# Reading a minibinder's interface with PatD

The surface covered here is a mostly helical face of PatD, a heterocyst frequency control protein from Oscillatoriales. Nonpolar side chains run along it among lysines, arginines and glutamines, and a 65-residue minibinder lays two helices against them.

Target sequence: MLPEIHRQHYQRLYELLERLRQIALPETIPDRATLSKALPEVWQFFQEKILSLPADELDRQTASRVQSYQIEMHKQLKLLDTDVMFLQASRQPATIQQRQAQLGDRIKTLMGYCEAVLGSEE

Starting binder: MKMSKSEEEEEFFKQAEKAFIYNKKSLIKFMAKNGVPPKTARRYIKDFEEEFEEAFQEAKEEFEQ

Structure prediction before any mutation:
């Protein structure tokens, strides 16, 4: 069972990721400046509000499971930085569309990790 | 003093490799700090390396077109 503060922060991270996904969707006119601004905001929240959560409030099994998701999230966020960097360098429309789809899939994966943490109440 | 297009492309890939090396080291440090078993950490790093290499090669192919 997650403490309320843990739930609030993972719910907020999910919302930030959903906003990021909307900015990145292929059918949205891409605003590369907005995307480059939004990703650091997600990183800042992750570092300040997710990685800072006290694990001593969690039982051992829950703490281990949550830690595993945080490590996965950290890896995926670093790969998301890579996605954005290569999207910014892309010039051909087909490449841009492909990289937008890949970036969107990675954000969806991150949102899925948030759901998994929030759904661990059984 | 303006760099040529070819020099700008070379600088981009150089910076991408630098960022990759930094991020890989940062991820290794993070996993060690969190007590991740070595076998699991190697799997995460291999996955990270493979995904970066794929994106890197795709970008090189685009610039060669």
């Amino acid at each position: 069972m997650l403490p309320e503060i843990h739930r609030q922060h993972y719910q907020r991270l999910y919302e930030l990721l959903e906003r990021l996904r909307q900015i990145a969707l292929p059918e949205t006119i891409p605003d590369r400046a907005t995307l480059s601004k939004a990703l650091p905001e997600v990183w800042q929240f992750f570092q300040e509000k997710i990685l800072s959560l006290p694990a001593d409030e969690l039982d051992r099994q829950t703490a281990s499971r949550v830690q595993s998701y945080q490590i996965e999230m950290h890896k995926q966020l670093k790969l998301l930085d890579t996605d954005v960097m290569f999207l910014q360098a892309s010039r051909q429309p087909a490449t841009i569309q492909q990289r937008q789809a890949q970036l969107g899939d990675r954000i969806k994966t991150l949102m899925g990790y948030c759901e998994a943490v929030l759904g661990s109440e059984e | 003093m303006k760099m040529s297009k070819s020099e700008e492309e070379e600088e981009f890939f150089k910076q991408a490799e630098k960022a990759f090396i930094y991020n890989k080291k940062s991820l290794i440090k993070f996993m060690a700090k969190n007590g991740v078993p070595p076998k699991t950490a190697r799997r995460y790093i291999k996955d990270f390396e493979e995904e970066f290499e794929e994106a890197f090669q795709e970008a090189k192919e685009e610039f060669e077109q």

Binder F30 and M31 cover target I71 at one end, F48 meets target K75, K78 and L79 in the middle, and F12 lies on target M85, F86 and A89 at the other end. Every structure and verdict here comes from computation, not from measured binding. Each variant is made from the running best and compared with it.

## Variant 1: Y44->H + E64->G

Binder Y44, in the second helix, rests against target I71, E72 and K75, while E64 has no steady target contact. How does this pair fare?

Result: The modelled interaction gets stronger, and this becomes the running best. H44 still meets I71 and E72 and hydrogen-bonds to K75, while binder F63 gains target A89. Histidine may suit this partly polar spot, but G64, though it makes no contact, could also contribute.

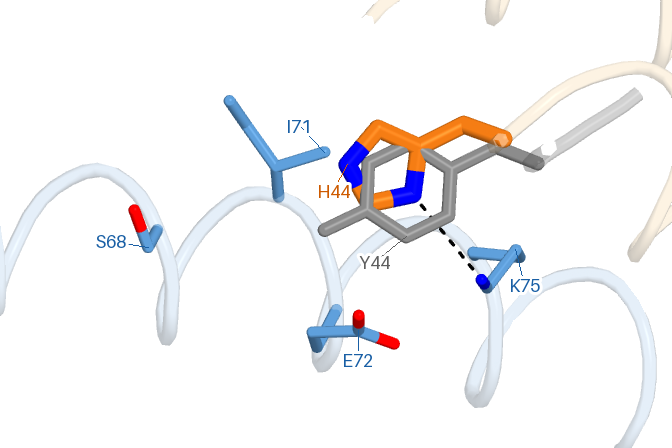
Y44->H beside target I71, E72 and K75, with the old side chain gray, the new one orange and target residues blue. Only one of the repeated predictions is pictured each time, with dashes for its possible hydrogen bonds; the description keeps to bonds found in a majority of the models.

## Variant 2: N23->Y + F48->Y

Binder N23, in the first helix, touches target K78. F48, in the second, lies across target K75, K78 and L79. What do two tyrosines do?

Result: A predicted loss. Y48 keeps the same partners, but Y23 leaves K78 for target D81. The bulkier residue at 23 may fit poorly, though this pair alone cannot assign blame.

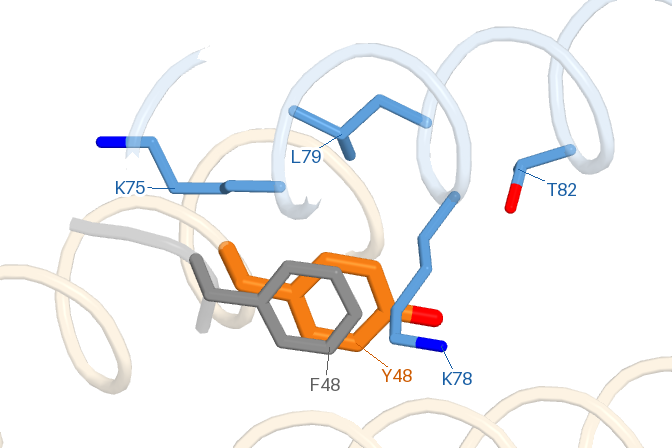
F48->Y with target K75, K78, L79 and T82.

## Variant 3: F63->E

Near the second helix's end, binder F63 sits against target A89. What happens with an acid here?

Result: The mutation is predicted to be harmful. E63 only grazes A89, probably because a charged side chain cannot replace the ring's nonpolar contact.

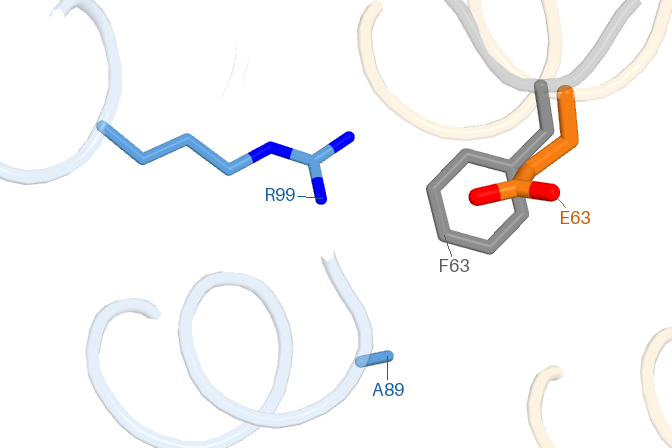
F63->E near target A89 and R99.

## Variant 4: F63->Y

The same binder ring on target A89 now gains a hydroxyl. Does that matter?

Result: Tyrosine is predicted to be harmless, and the running best stands. Y63 hydrogen-bonds to the backbone of A89. Keeping an aromatic ring may be why it succeeds where glutamate does not.

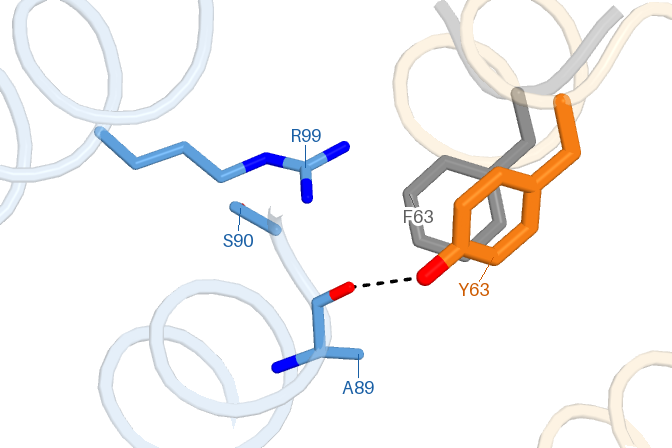
F63->Y near target A89, S90 and R99.

## Variant 5: F48->R + F63->Y

Binder F48 covers target K75, K78 and L79, and F63 touches target A89. How does the complex respond?

Result: The pair is predicted to destabilize it severely, and the binder cannot be placed reliably. Since F63->Y alone is tolerated, R48 is the likely cause, bringing positive charge between target lysines.

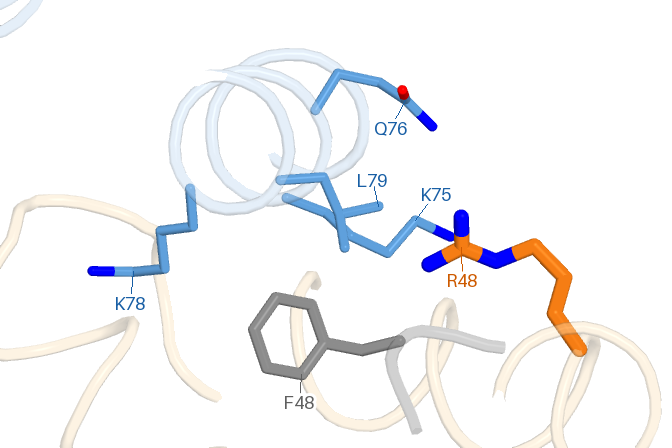
F48->R, laid onto the earlier design's pose, with target K75, Q76, K78 and L79.

## Variant 6: F48->Y

What if binder F48, on target K75, K78 and L79, becomes tyrosine by itself?

Result: The modelled interaction is about unchanged, so the mutation is not kept. Y48 holds the same contacts, suggesting that either ring can cover leucine and the lysines' hydrocarbon stems. This points to N23->Y as the trouble in variant 2.

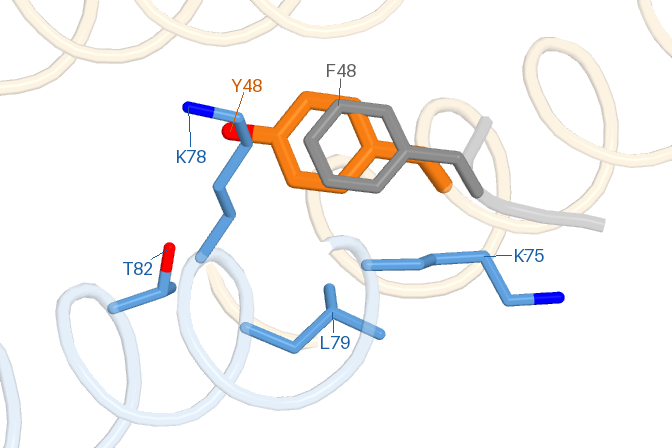
F48->Y against target K75, K78, L79 and T82.

## Variant 7: F30->S

Binder F30, in the first helix, nestles among target L51, I71 and H74. What follows from a small polar replacement?

Result: The modelled interaction gets weaker. S30 hydrogen-bonds to H74 but loses L51 and I71, and that bond apparently cannot repay the lost nonpolar packing.

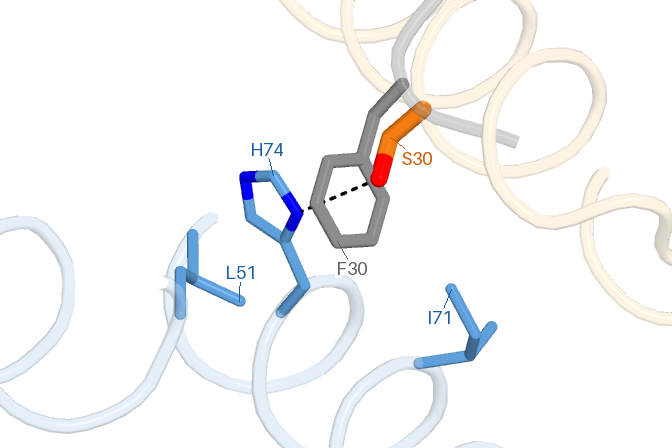
F30->S among target L51, I71 and H74.

## Variant 8: N34->R + P37->D

Late in the first helix, binder N34 makes a backbone hydrogen bond to target Q67. P37, in the following loop, has no lasting target contact. What is the effect?

Result: A predicted gain, and both mutations enter the running best. R34 hydrogen-bonds to target Q70 and the backbone of target L51. Arginine's reach plausibly helps, although D37, still without a target partner, may share the credit.

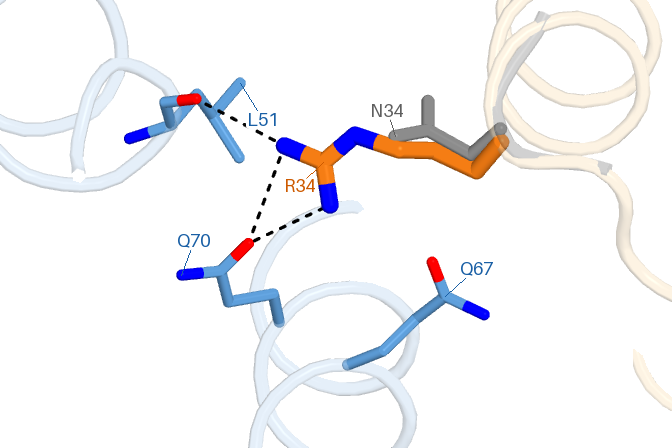
N34->R with target L51, Q67 and Q70.

## Variant 9: A55->Q + A59->F

Both binder alanines touch target F86 from the second helix. What comes of enlarging them?

Result: There is little predicted change, and neither is kept. Q55 meets target T82 and F86 and hydrogen-bonds to D83 and the L79 backbone, while F59 reaches target F86, A89 and R99. Losses elsewhere, including binder D47's salt bridge to target K75, may offset these additions.

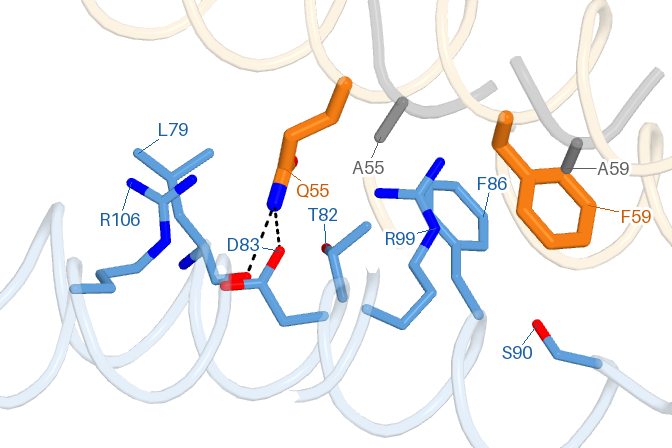
A55->Q + A59->F with target L79, T82, D83, F86 and R99.

## Variant 10: A16->K + E58->A

Binder A16, in the first helix, contacts target F86. E58, in the second, brushes target Q98, R99 and Q102. Which way does this go?

Result: The pair is predicted to be harmful. K16 touches target M85 and F86, binder F12 loses M85, and A58 only skims R99. Lysine may crowd the nonpolar patch, but removing an acid near R99 could also cost something.

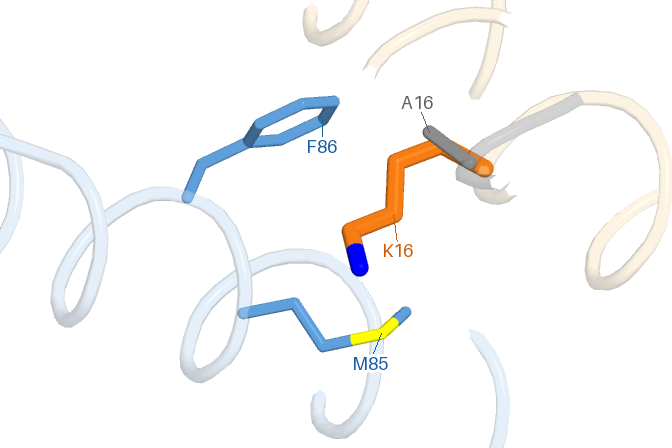
A16->K beside target M85 and F86.

## Variant 11: S4->T + A19->L

Binder S4, in the opening loop, has no steady partner, and A19, in the first helix, scarcely reaches target M85. Does added bulk register?

Result: Both together are predicted to be harmless, leaving the running best as it is. T4 stays free, and L19 meets target D81, whose charge probably offers leucine little.

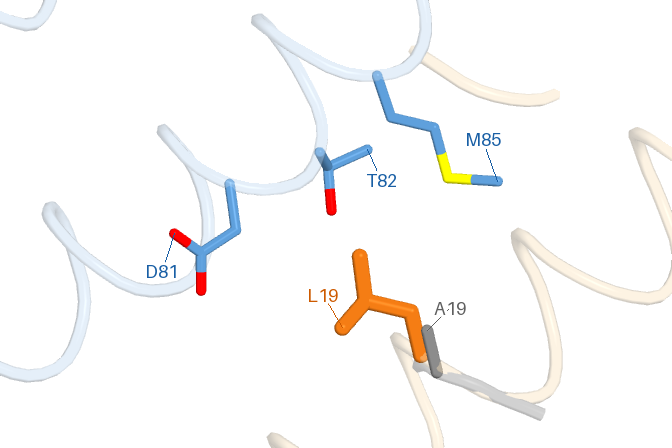
A19->L near target D81, T82 and M85.

## Variant 12: Q15->A + E51->A

Binder Q15 makes no regular target contact. Binder E51, in the second helix, leans on target L79 and forms a salt bridge with R106. What does trimming both do?

Result: The predicted interaction holds about level, and the variant is set aside. A51 keeps L79 without the bridge, which therefore seems dispensable, perhaps because water competes for those charges.

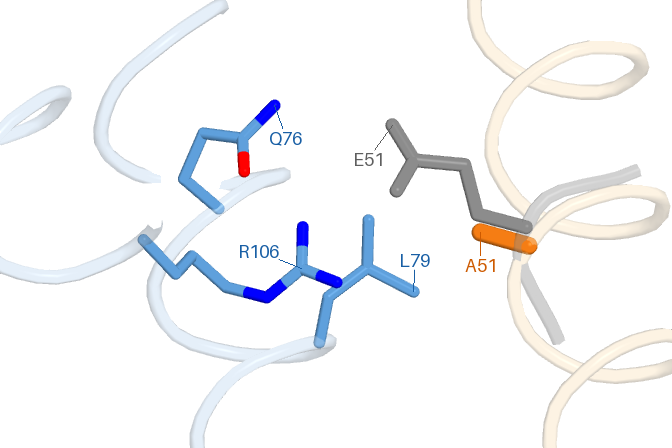
E51->A with target Q76, L79 and R106.

## Variant 13: F12->I

In the first helix, binder F12 covers target M85, F86 and A89. How does a branched aliphatic side chain compare?

Result: Isoleucine is predicted to stabilize the complex and joins the running best. I12 keeps the same partners, while binder F13 gains target F86, E62 gains Q98 and F63 gains S90. Some middle contacts lapse, but the smaller residue may let this end settle closer.

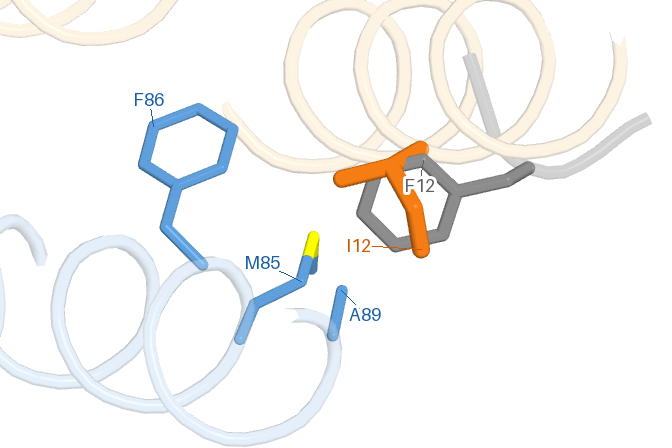
F12->I against target M85, F86 and A89.

## Variant 14: F20->H

Binder F20, midway along the first helix, has no steady target contact. What might histidine do there?

Result: A large predicted loss. H20 has no target partner either, yet the binder shifts, L27 leaves target H74 and K75, and H44 loses its hydrogen bond to K75. Direct contacts at 20 cannot explain this; F20 may brace the binder's own fold.

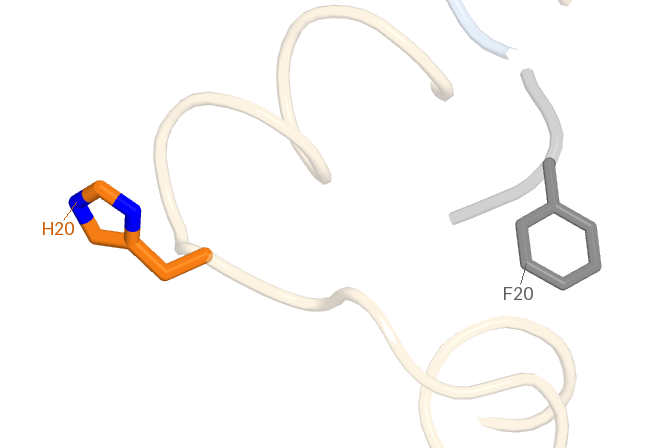
F20->H, with the old binder laid onto the new pose and no target residue close enough to draw.

## Variant 15: A16->R + F52->L

Binder A16 touches target F86, while F52, in the second helix, lightly contacts target L79 and T82. What is the verdict?

Result: The modelled interaction gets much weaker, with no trustworthy placement of the binder. Like lysine, arginine may be too long and charged for position 16, but losing the F52 ring could also disturb packing between the helices.

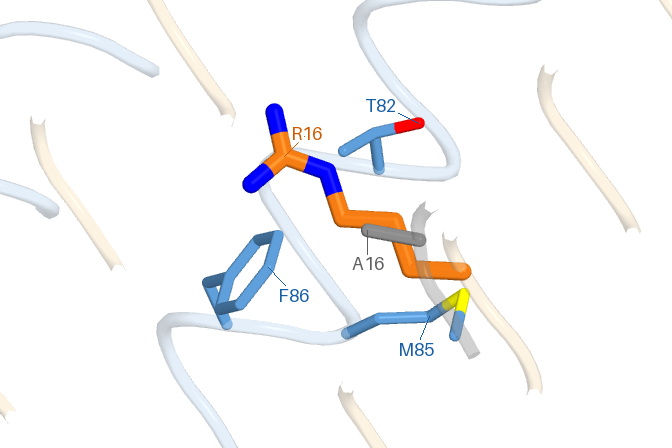
A16->R near target T82, M85 and F86.

## Variant 16: F30->R + E58->L

Binder F30 sits among target L51, I71 and H74, and E58 grazes target R99 and Q102. How do these replacements fare?

Result: They are predicted to destabilize the complex. L58 lies against target T95, Q98 and R99. R30 keeps L51 and H74 but, like serine, loses I71, a plausible cause that cannot be separated from the change at 58.

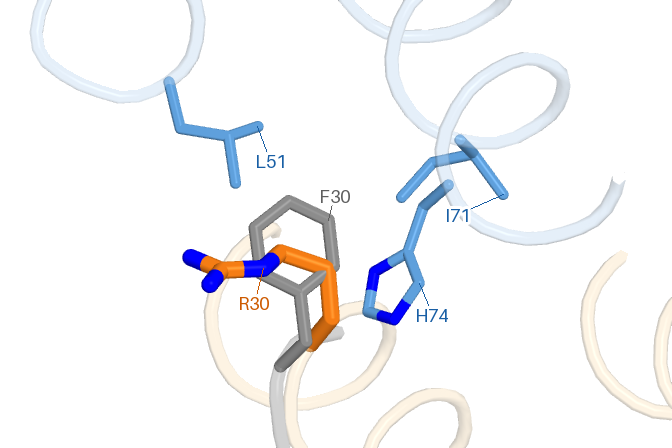
F30->R with target L51, I71 and H74.

## The resulting design

Variant 13 is the best overall, carrying F12->I + N34->R + P37->D + Y44->H + E64->G. It shows a large predicted gain over the start and a confidently modelled interface.

Final binder: MKMSKSEEEEEIFKQAEKAFIYNKKSLIKFMAKRGVDPKTARRHIKDFEEEFEEAFQEAKEEFGQ

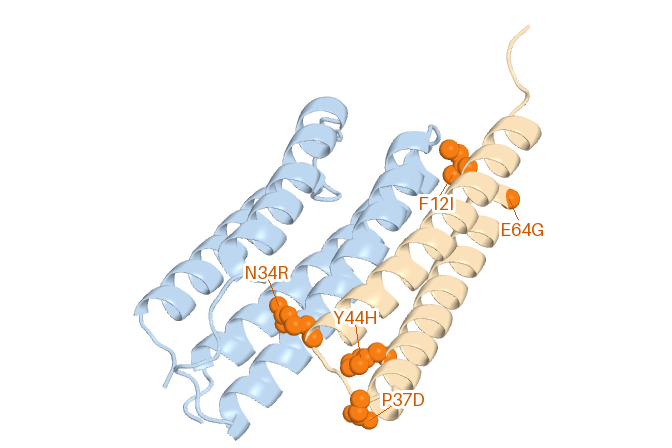
The whole final complex, with the target pale blue, the binder pale orange and side chains that differ from the start as orange spheres.

## What PatD wants from a binder

The predictions favor nonpolar cover along this face: phenylalanine at binder 30 for target L51, I71 and H74, phenylalanine or tyrosine at 48 for target K75, K78 and L79, isoleucine at 12 for target M85, F86 and A89, and an aromatic ring at 63 beside A89. Hydrogen bonds from binder H44 to target K75 and R34 to target Q70 and L51 also appear favorable, though each arrived with a second mutation.

They favor keeping binder F20, despite its lack of target contact, and argue against serine at 30, glutamate at 63 and probably arginine at 48 or tyrosine at 23. Long basic residues at 16, arginine at 30 and changes to F52 or E58 are suspect, but were tested only in pairs. Extra contacts from 19, 55 and 59 bring no clear predicted benefit.